Mutations in a minibinder designed against Csm2

The target is the CRISPR system Cms protein Csm2 from Thomasclavelia spiroformis.

Target sequence: MAKKEKEEITIVEQQLCKEYADPKELYLPNGKADDFAKKFSEISNRQLRKVLNNVKLALRLNRDSFEKARKQMFILVAMGAYDAGRNGDLAILYEFLKSMINENSIQTEEDIKTFDRLFTSIVAYHRIEGGKE

Starting binder sequence: NYENLTEEEYDEYVEEYAEKFKKIFKKYGLTDEELLDFAMKLVEQASPALGDIIHAGLALFFAEYKKQ

Co-folded model of the target and the binder:
């Protein structure tokens, strides 16, 4: 009971491209992406891919302007809040989105690309670690 | 041209790059860090669209091959 109180995800207070500059943390086993994938064990692969698809949309919008892309990333956080309100299993995903996507973390195109790379790796590890379909 | 792929074509290229990394890893007996360094150099030479595919293939390789 008490053990399930919380799993805190640290709010990123600098640009994501600086916070996740080390590719070992993105790609290697037991790096940060792998660790996040473990936290999402109760979340379906489909729900995680929904997030990734919206990141890909943000990258496509960036061809028009960075401000459109950045706005899409903040919309993703709002979508996460809505989804978590309807399905408590998604609360940890919302906490992740809220922590990783903020005014400090997403300042340039490279920050959105970094999020994409991080989350792509999370999805890959989630699929292998037996996450729900 | 990697910029206008269907979702299926994108997934196929990602799988292809994951398999290429697996073959290179085995053939040359690379460490994890050596493969990672090689992949980052490939991304530096690639177009943005291809670089995105290479990154995804790398993630898939480490997740599938190293976690087994």
């Amino acid at each position: 009971m008490a053990k399930k109180e919380k799993e805190e995800i640290t709010i990123v207070e600098q640009q994501l491209c600086k916070e996740y500059a080390d590719p070992k943390e993105l790609y290697l086993p037991n790096g940060k992406a792998d660790d996040f994938a473990k936290k999402f064990s109760e979340i379906s692969n489909r729900q995680l891919r929904k997030v990734l698809n919206n990141v890909k949309l943000a990258l496509r919008l960036n061809r028009d302007s960075f401000e459109k892309a950045r706005k899409q990333m903040f919309i993703l956080v709002a979508m996460g809040a809505y989804d978590a309100g309807r399905n408590g299993d998604l609360a940890i995903l919302y906490e992740f989105l809220k922590s990783m996507i903020n005014e400090n973390s997403i300042q340039t195109e490279e920050d959105i690309k970094t999020f994409d790379r991080l989350f792509t790796s999370i999805v890959a590890y989630h699929r292998i670690e037996g996450g729900k379909e | 041209n990697y910029e206008n792929l269907t979702e299926e074509e994108y997934d196929e290229y990602v799988e292809e790059y994951a398999e290429k990394f697996k073959k290179i890893f085995k053939k040359y007996g690379l460490t994890d860090e050596e493969l990672l360094d090689f992949a980052m150099k490939l991304v530096e030479q690639a177009s943005p669209a291809l670089g995105d595919i290479i990154h995804a293939g790398l993630a898939l390789f480490f997740a599938e091959y190293k976690k087994q």

All structures and effects described here are computed predictions, not experimental measurements.

Trial 1. Ala63Gln, in binder helix 3, makes the modelled interaction much weaker. The alanine rests against target Ala124 and Tyr125, whereas the glutamine variant cannot be placed reliably. A longer, polar side chain probably fits poorly against this part of the target helix. The starting design remains the baseline.

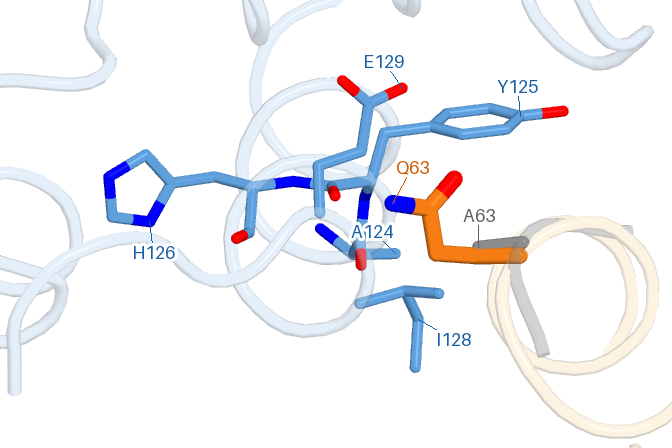
Ala63Gln overlaid on the baseline pose near target Ala124, Tyr125 and Ile128, with the old side chain gray, the new one orange and target residues blue. Only one of the repeated predictions is pictured each time, with dashes for its possible hydrogen bonds; the description keeps to bonds found in a majority of the models.

Trial 2. With Met40Val, in helix 2, the modelled interaction weakens. Methionine only grazes target Pro23 and Tyr27, and the shorter valine makes no lasting contact. Salt bridges form elsewhere, but binder His55 gives up its hydrogen bond to target Tyr27 and gains one to Asp116. Methionine, which stays, may help position its neighbours.

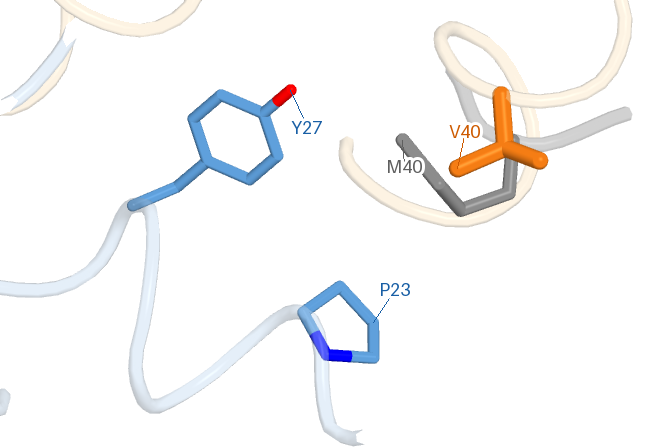
Met40Val beside target Pro23 and Tyr27.

Trial 3. Ala59Ile, in helix 3, also weakens the modelled interaction. Alanine lies against target Tyr27 and Ser121; isoleucine keeps Tyr27 but meets Thr120 in place of Ser121, and the binder shifts. Branching so close to the backbone may be hard to accommodate here.

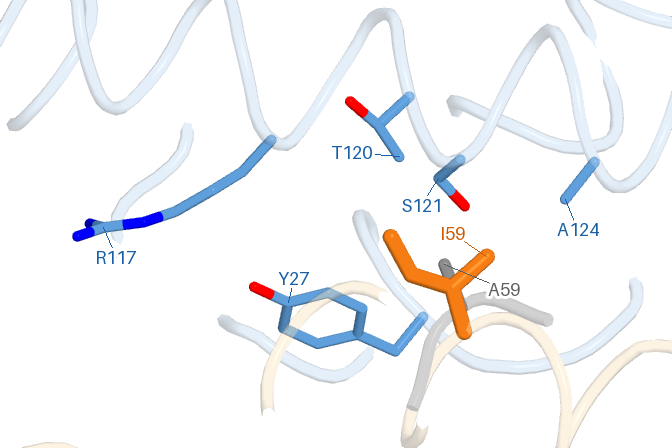
Ala59Ile among target Tyr27, Thr120 and Ser121.

Trial 4. The modelled interaction becomes far weaker with Ala63Glu. As with glutamine, no dependable arrangement replaces the alanine's fit against target Ala124 and Tyr125. Since the neutral and charged side chains fare alike, size or polarity is a likelier cause than charge alone.

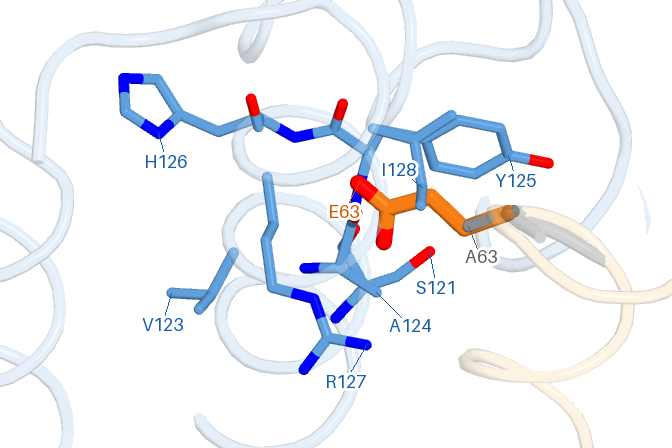
Ala63Glu overlaid on the baseline pose near target Ala124 and Tyr125.

Trial 5. Asp32Leu, in helix 2, strengthens the modelled interaction. Aspartate merely brushes target Leu28, while leucine settles against Pro29 in the same loop, and binder Ala63 gains contact with target Ile128. This nonpolar stretch of loop plausibly suits a hydrocarbon side chain better than a short, charged one. The variant becomes the baseline.

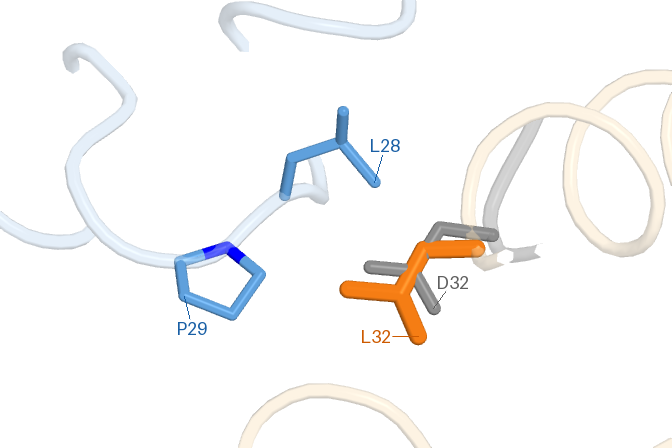
Asp32Leu beside target Leu28 and Pro29.

Trial 6. Ala59Gln leaves the modelled interaction much weaker. In this baseline the alanine touches target Tyr27, Thr120 and Ser121, but with glutamine the binding arrangement is uncertain. Burying an amide without suitable hydrogen-bond partners could explain the loss.

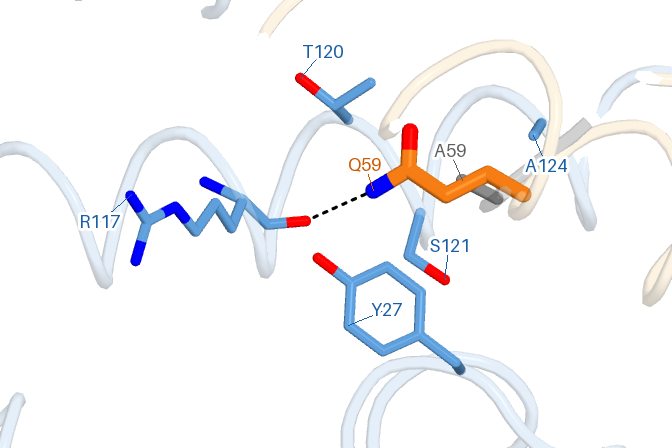
Ala59Gln among target Tyr27, Thr120 and Ser121.

Trial 7. A large weakening of the modelled interaction follows Ala59Leu as well. The alanine's contacts with target Tyr27, Thr120 and Ser121 again give way to an unreliable pose. Leucine is nonpolar, so polarity cannot be the only constraint at this site; its forked shape may also matter.

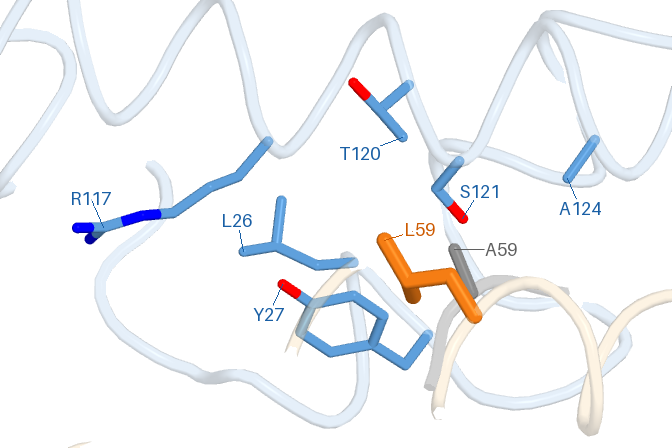
Ala59Leu overlaid on the baseline pose near target Tyr27, Thr120 and Ser121.

Trial 8. Under Leu58Phe, in helix 3, the modelled interaction gets weaker. Both side chains touch target Tyr27, but in the variant binder His55 no longer leans on that ring, although binder Leu60 reaches target Ile128. The bulkier phenylalanine may disturb the packing around Tyr27, and leucine is retained.

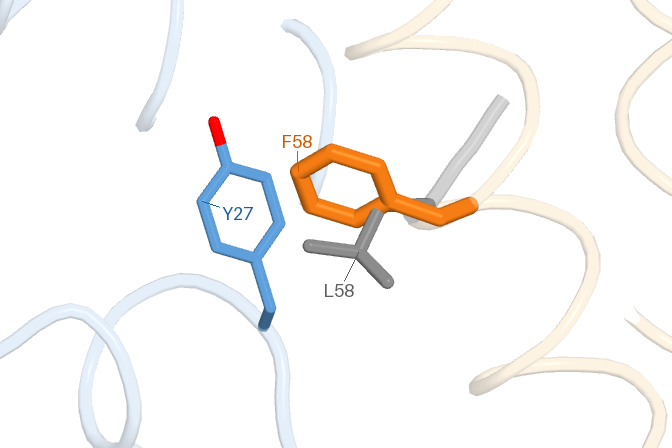
Leu58Phe against target Tyr27.

Trial 9. Leu36Ala, in helix 2, greatly weakens the modelled interaction. Leucine spans target Pro23, Lys24, Tyr27 and Leu28, and the alanine variant has no well-defined placement. A methyl group is presumably too small to cover this largely nonpolar patch.

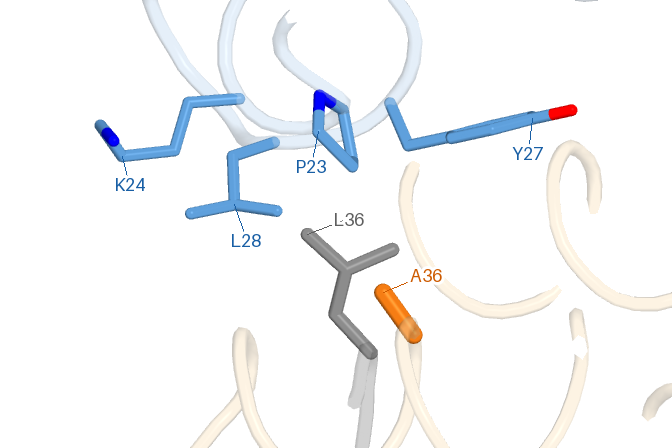
Leu36Ala facing target Pro23, Lys24, Tyr27 and Leu28.

Trial 10. The modelled interaction is also much weaker with Leu36Tyr. Tyrosine keeps target Pro23 and Tyr27 but loses Lys24 and Leu28. Gains elsewhere, including a salt bridge from binder Glu3 to target Arg63, do not compensate. In this baseline, the flat ring seems to fit the patch less well than leucine.

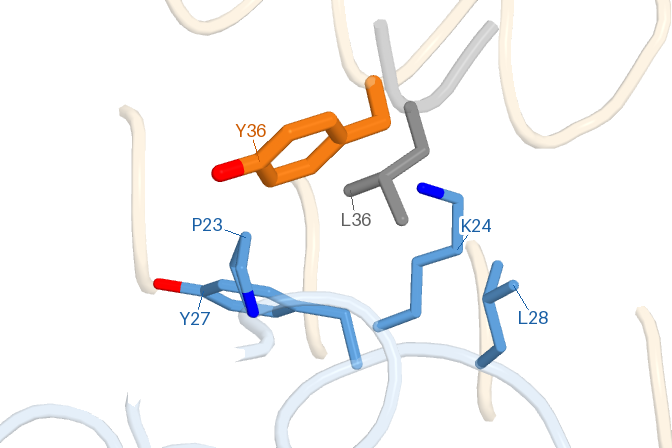
Leu36Tyr facing target Pro23, Lys24, Tyr27 and Leu28.

Trial 11. Leu32Lys leaves the modelled interaction essentially unchanged. The contact with target Pro29 disappears, and lysine only skims Leu28. The earlier gain at this position may therefore owe more to removing aspartate than to touching Pro29. Leucine stays in the baseline.

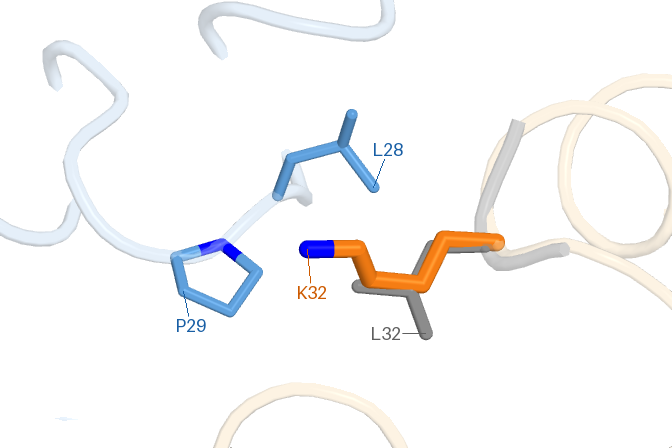
Leu32Lys beside target Leu28 and Pro29.

Trial 12. With Ala59Met, the modelled interaction grows stronger. Methionine keeps the alanine's contacts with target Tyr27 and Ser121, though not Thr120. Salt bridges form from binder Glu3, Asp37 and Asp52 to target Arg63, Lys24 and Lys56, respectively. Meanwhile, binder His55 loses hydrogen bonds to target Tyr27 and Arg117, and binder Leu58 leaves Tyr27. Being nonpolar, unbranched and flexible, methionine may fit where isoleucine, leucine and glutamine do not, although the gain could also arise from the wider rearrangement. The mutation joins Asp32Leu in the baseline.

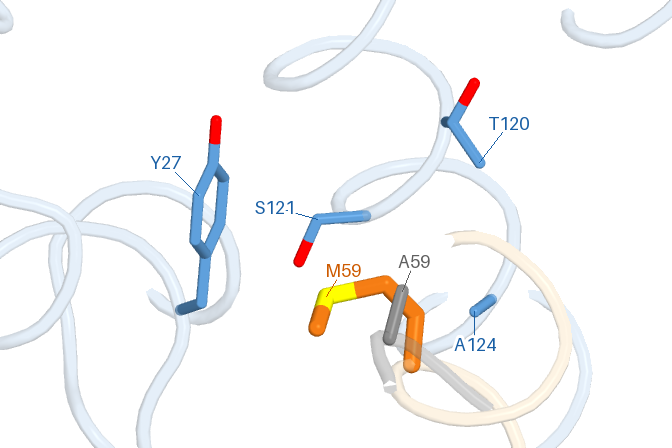
Ala59Met among target Tyr27, Thr120 and Ser121.

Trial 13. His55Phe, in helix 3, makes the modelled interaction stronger. Phenylalanine touches the same target residues as histidine, Tyr27, Arg117 and Thr120, but gives up a hydrogen bond to the Arg117 backbone. A wholly nonpolar ring is cheaper to bury, which probably outweighs the lost bond. This variant is the new baseline.

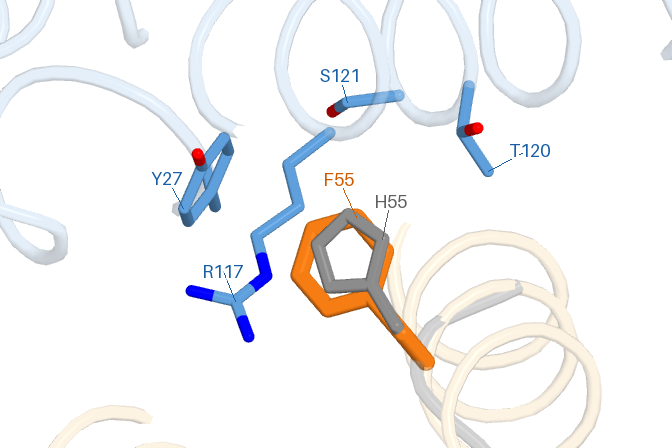
His55Phe among target Tyr27, Arg117 and Thr120.

Trial 14. The modelled interaction holds about steady with Asp52Lys, in helix 3. Aspartate pairs with target Lys56 while lying near the like charge of Asp116; lysine pairs with Asp116 instead. The exchange of partners appears to balance out, and aspartate is kept.

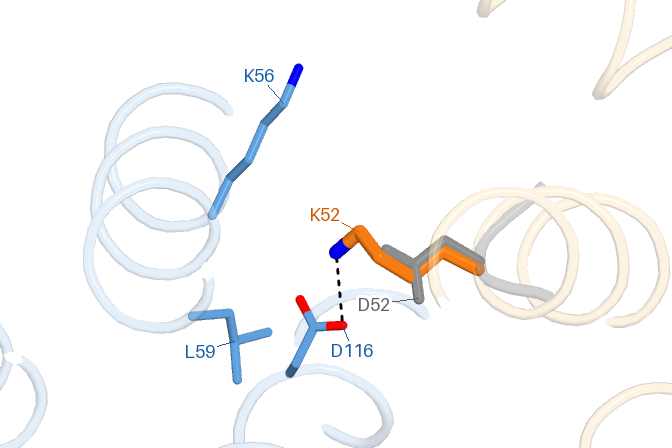
Asp52Lys near target Lys56 and Asp116.

Trial 15. Glu3Asp, in a loop near the binder's N-terminus, has no appreciable effect on the modelled interaction. Either acid forms the salt bridge with target Arg63, perhaps because the loop and the long arginine can absorb the difference in reach. Glutamate remains.

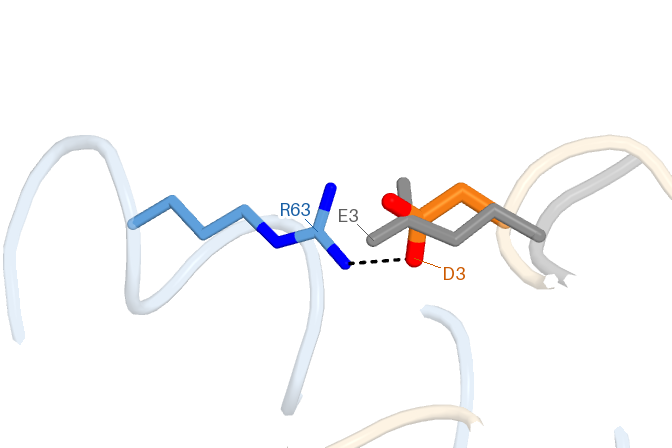
Glu3Asp beside target Arg63.

Trial 16. Leu36Tyr, now on the baseline carrying Phe55 and Met59, leaves the modelled interaction about the same. Leucine here touches target Pro23, Lys24 and Leu28, and tyrosine again touches Pro23 and Tyr27. Binder Leu60 gains contact with target Arg127, while binder Lys66 loses its hydrogen bond to target Asn30. The contacts do not explain the contrast with trial 10, but the mutation's cost appears to depend on the rest of the binder. Leucine is retained.

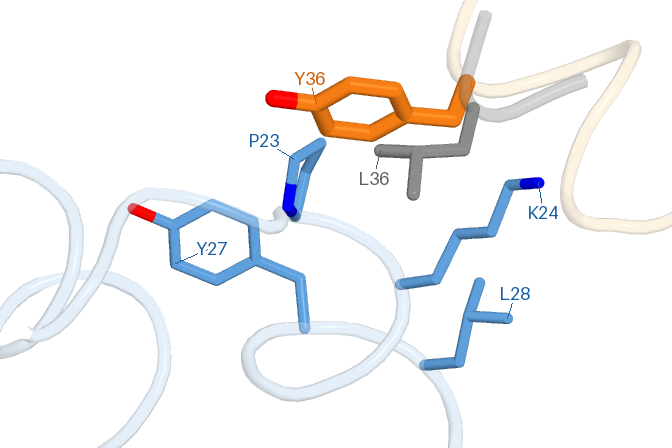
Leu36Tyr facing target Pro23, Lys24, Tyr27 and Leu28.

Trial 17. Phe55Tyr weakens the modelled interaction sharply. Tyrosine still touches target Arg117 and Thr120 and forms a hydrogen bond to the Arg117 backbone, but loses Tyr27. The salt bridge from binder Glu3 to target Arg63 also breaks. The added hydroxyl may draw the ring away from Tyr27; as with histidine, the hydrogen bond brings no advantage over phenylalanine.

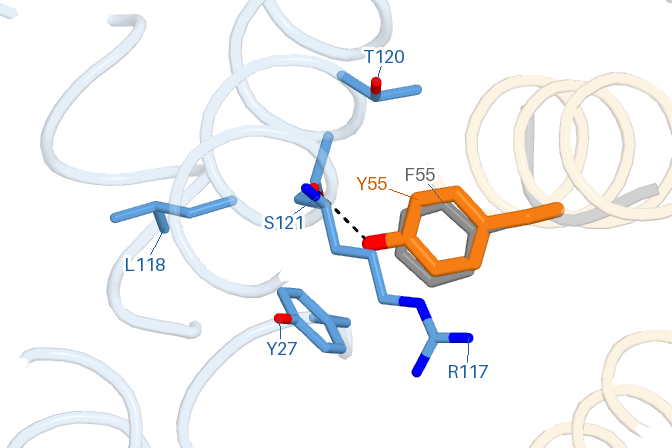
Phe55Tyr among target Tyr27, Arg117 and Thr120.

The best design is the baseline reached in trial 13, Asp32Leu + His55Phe + Ala59Met, whose modelled interaction is much stronger than that of the starting design.

Final binder sequence: NYENLTEEEYDEYVEEYAEKFKKIFKKYGLTLEELLDFAMKLVEQASPALGDIIFAGLMLFFAEYKKQ

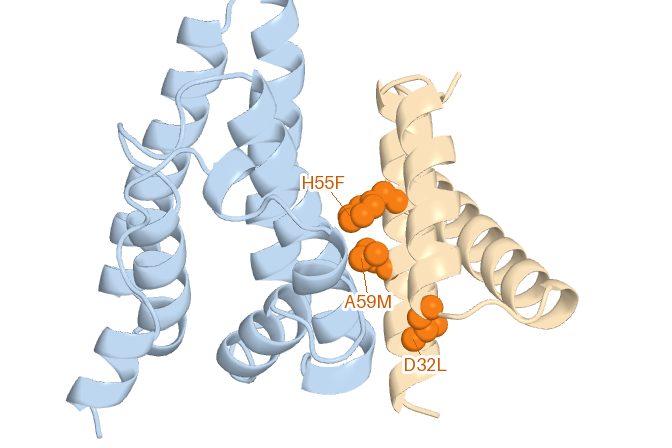
The final complex, with the target pale blue, the binder pale orange and the side chains that differ from the start shown as orange spheres.

Against this target, the predictions favor a nonpolar core presented by binder helices 2 and 3. Helix 3 meets target Tyr27 and the helical face from Arg117 to Ile128. There, binder position 55 does best with phenylalanine, position 59 with flexible methionine and position 63 with small alanine, while leucine is preferred to phenylalanine at 58. On helix 2, Leu36 covers target Pro23, Lys24 and Leu28, methionine is preferred to valine at 40, and position 32 accepts leucine or lysine in place of aspartate. Binder Phe62 and Lys66 also contact the target loop around Pro29, but are untested. The salt bridges examined are more forgiving, with either acid serving at position 3 and either charge at 52.

The predictions disfavor glutamine or glutamate at 63, branched side chains or glutamine at 59, tyrosine at 55 and alanine at 36, where tyrosine is at best neutral. Within the core, they favor a well-fitting nonpolar side chain over one that offers a hydrogen bond.